Student: The target is a bacterial KTSC domain-containing protein, and the site mixes exposed hydrophobic side chains, basic residues and bare backbone. How can a nanobody cover the greasy parts while satisfying the polar ones?

The target sequence is: MIVKFKGNSLGYSDLSEDQLYCVIGIEADHFRLLNDSGKPYLYPPEGFDIVDPREPEDWINQFGENGERYSYPGPLNQVGFFEDFFDRKHQQVSMFWRIVNRNLSKAA

The starting nanobody is: QVQLVESGGGLVRTGGSLRLSCAASGSLSSLFLMKWYRQAPGLQREWIATIINKYYGLYASSVEGRFTGSRENEETVYLYLNNLEPEDTAVYYCEVVDVETDEDYWGQGTQVTVSS

Backbone model:
Amino acid sequence: MIVKFKGNSLGYSDLSEDQLYCVIGIEADHFRLLNDSGKPYLYPPEGFDIVDPREPEDWINQFGENGERYSYPGPLNQVGFFEDFFDRKHQQVSMFWRIVNRNLSKAA
Amino acid sequence: QVQLVESGGGLVRTGGSLRLSCAASGSLSSLFLMKWYRQAPGLQREWIATIINKYYGLYASSVEGRFTGSRENEETVYLYLNNLEPEDTAVYYCEVVDVETDEDYWGQGTQVTVSS
Repeated sequence: MIVKFKGNSLGYSDLSEDQLYCVIGIEADHFRLLNDSGKPYLYPPEGFDIVDPREPEDWINQFGENGERYSYPGPLNQVGFFEDFFDRKHQQVSMFWRIVNRNLSKAA
Repeated sequence: QVQLVESGGGLVRTGGSLRLSCAASGSLSSLFLMKWYRQAPGLQREWIATIINKYYGLYASSVEGRFTGSRENEETVYLYLNNLEPEDTAVYYCEVVDVETDEDYWGQGTQVTVSS
């Protein structure tokens, strides 16, 4: 899935207007993507136009109690994974970059 | 310890091209991100590119379509500067971020000067 950022009226200084971003997962209906600093932050989907709606085949879809969507490659879809990633736990950091680098290479 | 060596800057005419390189020497024990910045005299440092891997990079709108990053191996990143304009005159810096330690390293910069 490839999205285009509409512009800085939404106040995201780490995103560039009209830049294409590869969505690496969905969490509570928000897009997880690598920002201009290379950080995998969450952004609300309303800030983007979807350029390519095709989703990676390795995503596993889950839904919360209110129907909110969660979609990641299986190893990234574990509870607390991104909390551990941002706490710089070695296992989660290594797993994240291994999977994401592989998937970004396929998107080329 | 990691040492960064930038090269490829110089004087070119408007419409010319340059290839900047940033080589990490020393021991990188993990994956890293490579970013490019530039700073013209009297201006703030501007982010221009983040090179994730061989196939994927992010570019500032000011350079999109003219500058292209290439990561040929795990130690060297290139930035191809095409269709250069006088406004591209700046010192260009690379930054390497070790994604496992969140440590970052900076090069000393390479001067690019674009003449009319």

Tutor: Every verdict on binding here comes from a prediction, and the structures too are computed, not measured. Numbering runs sequentially along each chain, with no antibody scheme. Substitutions are always in the nanobody, and each mutant is compared with the parent sequence, the best design so far.

Student: Tyr56 in CDR2 hydrogen-bonds to the backbone of target Cys22 and rests against that residue and Leu104. What does glutamate in place of Tyr56 do?

Tutor: The mutant scores far below the parent sequence. No reliable pose emerges, but a short, charged side chain probably cannot replace a ring in these hydrophobic surroundings.

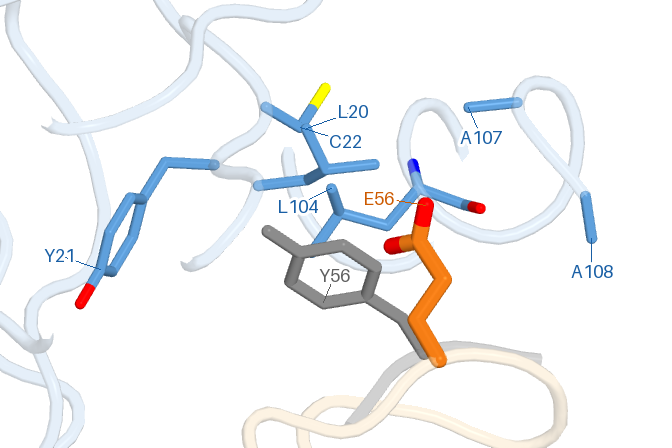
Glutamate (orange) in place of Tyr56 (gray), laid onto the earlier pose, near target Tyr21, Cys22 and Leu104 (blue). Throughout, dashed lines are the polar contacts of just the one model drawn; some don't hold up in repeat predictions, and the text doesn't count them.

Student: Asn53, also in CDR2, hydrogen-bonds to the backbone of target Asn101. How about tyrosine in place of Asn53?

Tutor: That is expected to hurt badly. The binding geometry becomes uncertain; perhaps the ring is too bulky where a small amide reaches the backbone.

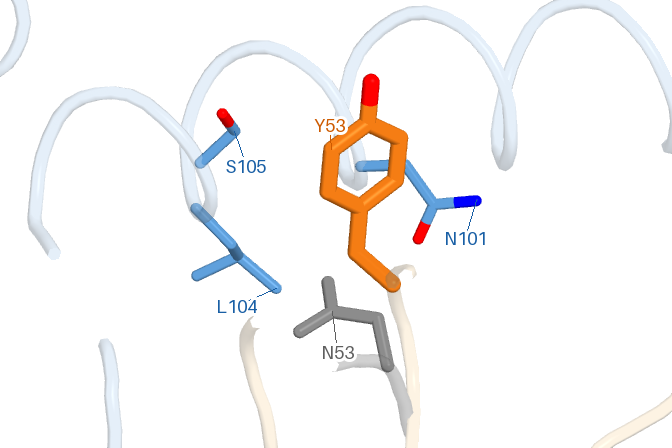
Tyrosine in place of Asn53, with target Asn101, Leu104 and Ser105.

Student: And phenylalanine in place of Tyr56, at the contact with target Cys22 and Leu104?

Tutor: It is far less likely to bind, by the model, and finds no convincing pose. Only the hydroxyl is missing, which suggests that its bond to the target backbone is important.

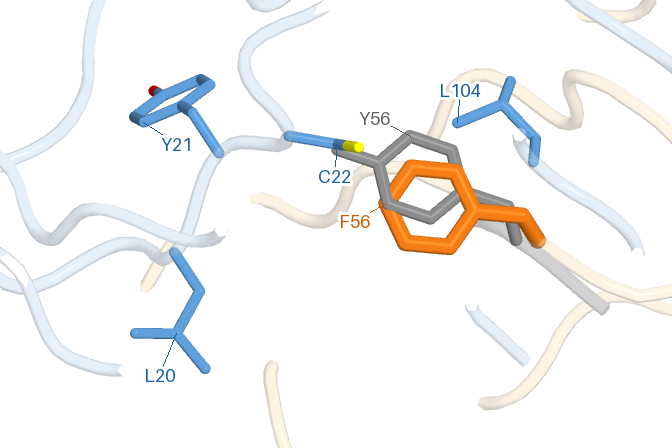
Phenylalanine in place of Tyr56, with target Tyr21, Cys22 and Leu104.

Student: Leu33 in CDR1 lies against target Gly38 and Trp97. What about asparagine in place of Leu33?

Tutor: It scores about level with the parent sequence and is not kept. Asn33 only grazes target Ser37, Gly38 and Trp97, so close packing here seems dispensable.

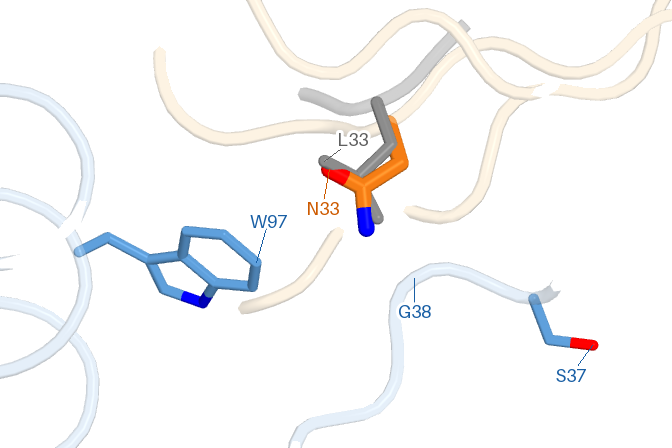
Asparagine in place of Leu33, with target Ser37, Gly38 and Trp97.

Student: Suppose we combine glycine in place of Lys35, leucine in place of Ile52, tyrosine in place of Asn53 and isoleucine in place of Asp102. On the target, the first three originals meet Ser37, Leu34 and Asn101 respectively, while the aspartate, in CDR3, forms salt bridges with Lys39 and Arg88.

Tutor: The set is predicted to destabilize the complex greatly, leaving no trustworthy pose. Tyr53 alone could account for that, so the others cannot be judged.

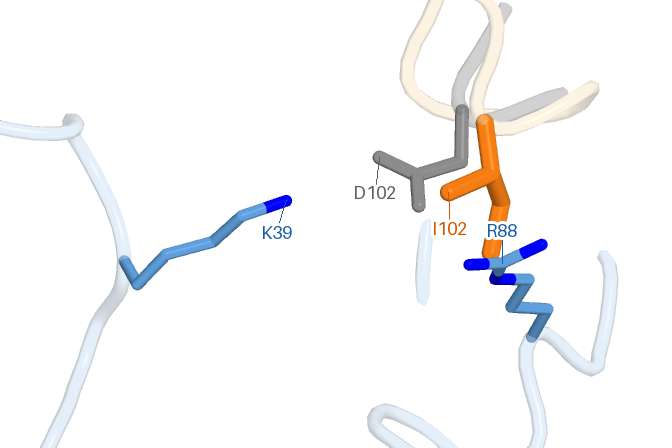
Isoleucine in place of Asp102, laid onto the earlier pose, with target Lys39 and Arg88.

Student: What if the only substitution is serine in place of Asp102, at those same salt bridges?

Tutor: That is expected to reduce affinity. The pose is uncertain, but a neutral serine presumably gives up the attraction to the basic residues.

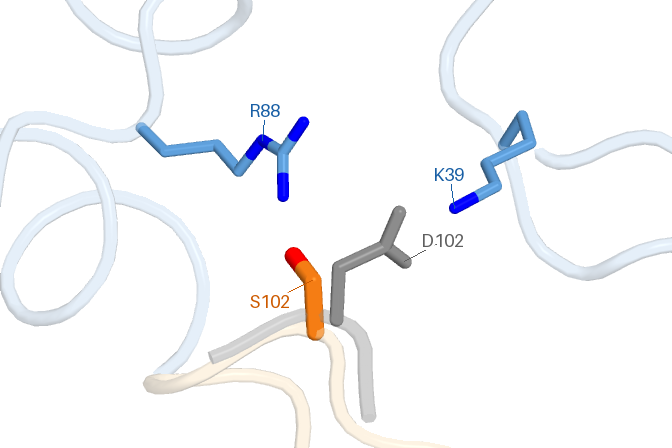
Serine in place of Asp102, with target Lys39 and Arg88.

Student: Leu31 in CDR1 touches target Trp97. How does phenylalanine in place of Leu31 fare?

Tutor: It scores far above the parent sequence and is carried forward. Phe31 spreads across target Trp97, Arg98 and Asn101, and the nanobody's Asn53 gains a hydrogen bond to that asparagine's side chain. The broad ring likely covers the helix better, outweighing the lost links from Glu100 to target His90 and from Asp102 to target Lys39.

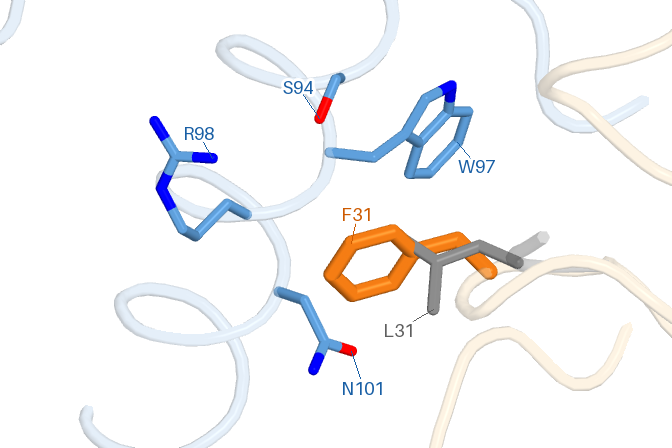
Phenylalanine in place of Leu31, with target Trp97, Arg98 and Asn101.

Student: Val99 in CDR3 also leans on target Trp97. What about alanine in place of Val99?

Tutor: This is expected to hurt. Ala99 still meets the tryptophan, and the links to target His90 and Lys39 return, but Phe31 loses target Asn101. The smaller side chain may change how the loops settle on the helix.

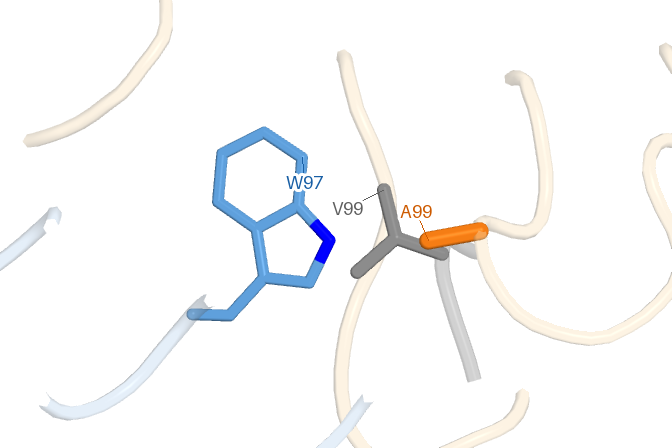
Alanine in place of Val99, with target Trp97.

Student: With Phe31 present, Tyr56 still bonds to target Cys22. What does phenylalanine in place of Tyr56 do now?

Tutor: Again the mutant scores far below the parent sequence, with no dependable pose. Better packing elsewhere apparently cannot make up for the hydroxyl.

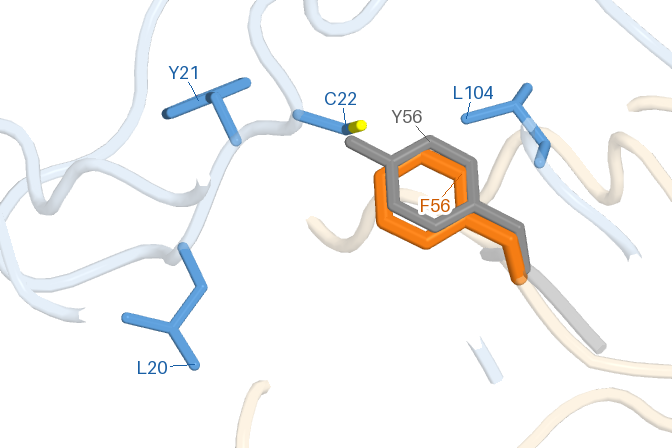
Phenylalanine in place of Tyr56, near target Leu20, Tyr21, Cys22 and Leu104.

Student: And isoleucine in place of Leu33, against target Gly38 and Trp97?

Tutor: Predicted affinity is essentially unchanged, so leucine stays. Isoleucine makes the same contacts, consistent with a tolerant position.

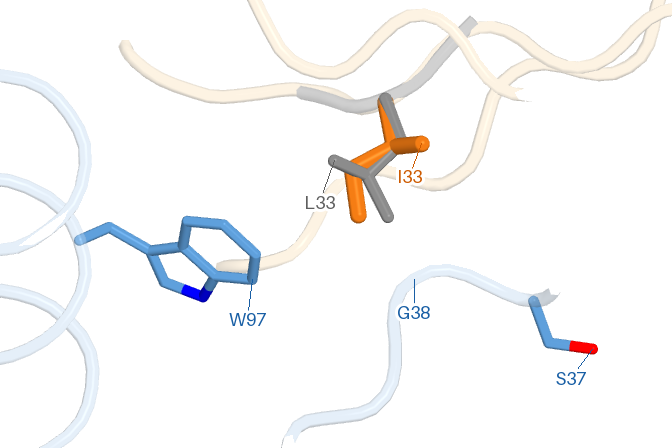
Isoleucine in place of Leu33, with target Ser37, Gly38 and Trp97.

Student: Tyr55 in CDR2 covers target Ser105 and Ala108. What happens with leucine in place of Tyr55?

Tutor: Affinity is expected to fall sharply. Leucine touches the same residues, so the contacts do not explain it; possibly a flat ring fits this surface better.

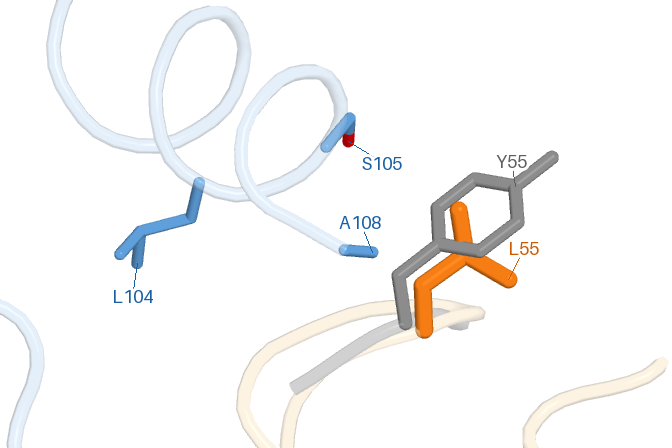
Leucine in place of Tyr55, with target Leu104, Ser105 and Ala108.

Student: Asp102 now pairs only with target Arg88. How does serine in place of Asp102 do here?

Tutor: It is less likely to bind, by the model. Ser102 hydrogen-bonds to the arginine, probably a poor exchange for a salt bridge.

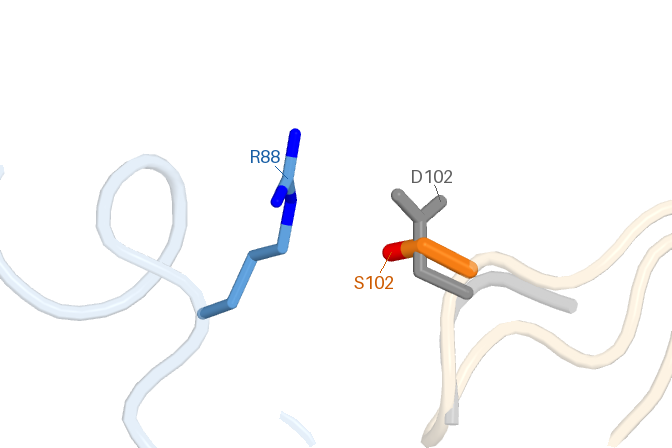
Serine in place of Asp102, with target Arg88.

Student: Ser30 in CDR1 has no lasting contact with the target. What about glutamate in place of Ser30?

Tutor: That is expected to enhance affinity, and it joins Phe31 in the parent sequence. Glu30 has no consistent partner in this mutant either, so contacts offer no explanation. Longer-range attraction to the target's basic residues is one possibility.

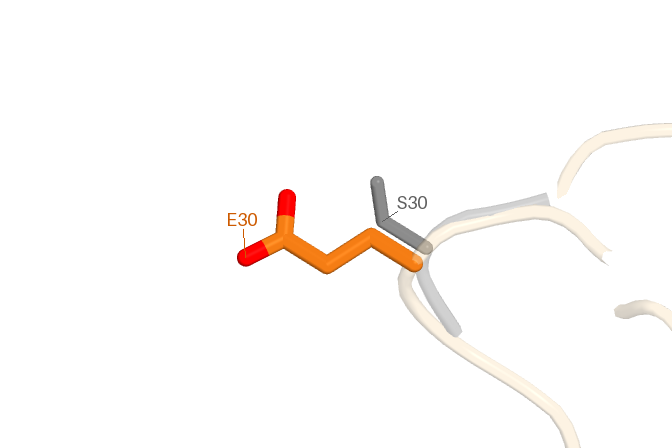
Glutamate in place of Ser30, with no target residue close enough to be drawn.

Student: What does arginine in place of Tyr56 do beside target Cys22 and Leu104?

Tutor: It is predicted to destabilize the complex severely. Arg56 keeps target Leu104 but loses Cys22, and the pose shifts, with the nanobody's Lys35 trading its bond to target Ser37 for Gln19 and Asp36. The replacements at position 56 together suggest that ring and hydroxyl are needed as a unit.

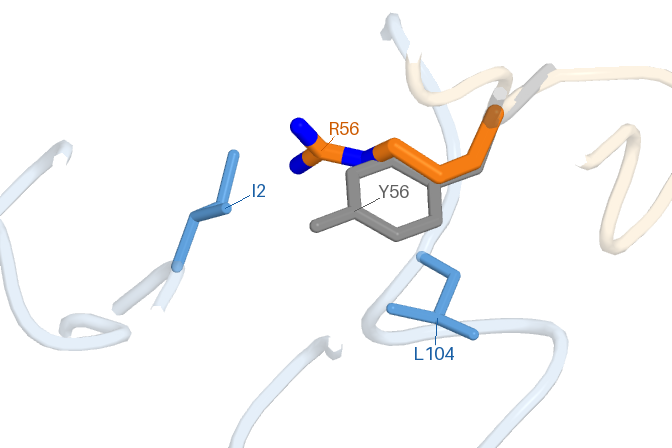
Arginine in place of Tyr56, with the old binder laid onto the new pose, near target Ile2 and Leu104.

Student: Val99 now also bonds through its backbone to target Arg88, besides touching Trp97. How does alanine in place of Val99 fare in this setting?

Tutor: It scores below the parent sequence. The tryptophan contact survives, but the backbone bond goes and Phe31 again loses target Asn101, hinting at altered loop seating.

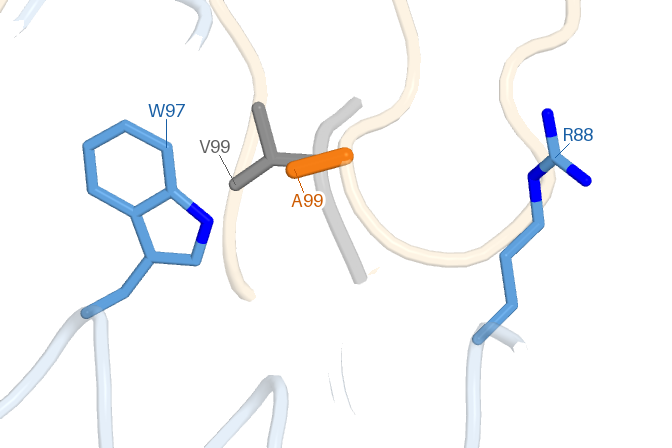
Alanine in place of Val99, with target Arg88 and Trp97.

Student: Glu100 in CDR3 only brushes target Arg88, His90, Val93 and Ser94. And leucine in place of Glu100?

Tutor: The substitution is expected to hurt. Leu100 settles against target His90, Val93 and Ser94, while Phe31 gains target Ser94 and loses Asn101. The added packing may not repay that rearrangement or the loss of negative charge near a basic surface.

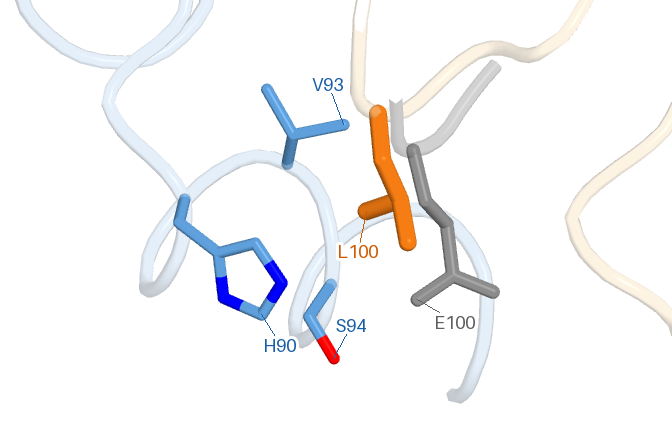
Leucine in place of Glu100, with target His90, Val93 and Ser94.

Student: Consider isoleucine in place of Leu33, isoleucine in place of Gly57, alanine in place of Val99 and serine in place of Asp104. Leu33 meets target Gly38 and Trp97, Gly57 in CDR2 skims target Gln19, Val99 meets target Arg88 and Trp97, and Asp104 in CDR3 has no regular partner.

Tutor: Together they are predicted to stabilize the complex, and all are kept. Their own contacts change little, except that Ala99 lacks the backbone bond. Elsewhere Tyr56 gains target Tyr21 and Leu34, Glu100 bonds to target His90, and framework Trp47 loses its bond to target Asp36. The interface may settle differently, but no single substitution earns the credit, and Ala99 alone scores lower.

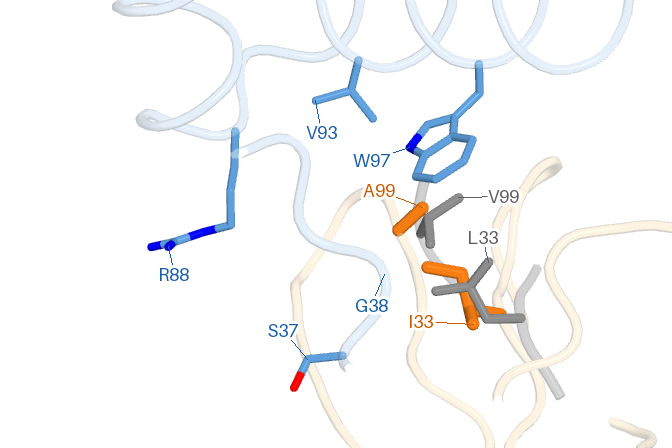
Isoleucine in place of Leu33 and alanine in place of Val99, with target Gly38, Arg88 and Trp97.

Student: Which design comes out best overall?

Tutor: That mutant, which scores far above the start and has a confidently predicted interface. It carries Glu30, Phe31, Ile33, Ile57, Ala99 and Ser104, and here Glu30 forms a salt bridge with target Arg98.

Its sequence is: QVQLVESGGGLVRTGGSLRLSCAASGSLSEFFIMKWYRQAPGLQREWIATIINKYYILYASSVEGRFTGSRENEETVYLYLNNLEPEDTAVYYCEVVDAETDESYWGQGTQVTVSS

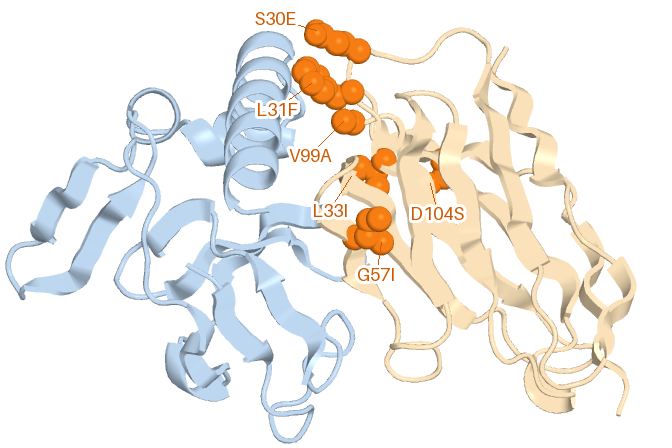
The whole final complex, with the target pale blue, the binder pale orange and side chains that differ from the start as orange spheres.

Student: So what does this target want from a binder?

Tutor: The predictions favor well-placed aromatics: Phe31 over target Trp97 and Arg98, Tyr55 on target Ser105 and Ala108, and Tyr56 against target Leu104 with its hydroxyl reaching the Cys22 backbone. Around them, they favor a compact asparagine at binder position 53 and acidic side chains at 30, 100 and 102, facing target Arg98, His90 and the Lys39 and Arg88 pair. Binder position 33 is forgiving.

They disfavor replacing either tyrosine, putting a bulky ring at 53, or removing the charge at 100 or 102. Trimming Val99 is expected to hurt alone yet is accommodated in the best combination, so each substitution needs judging in its own sequence context.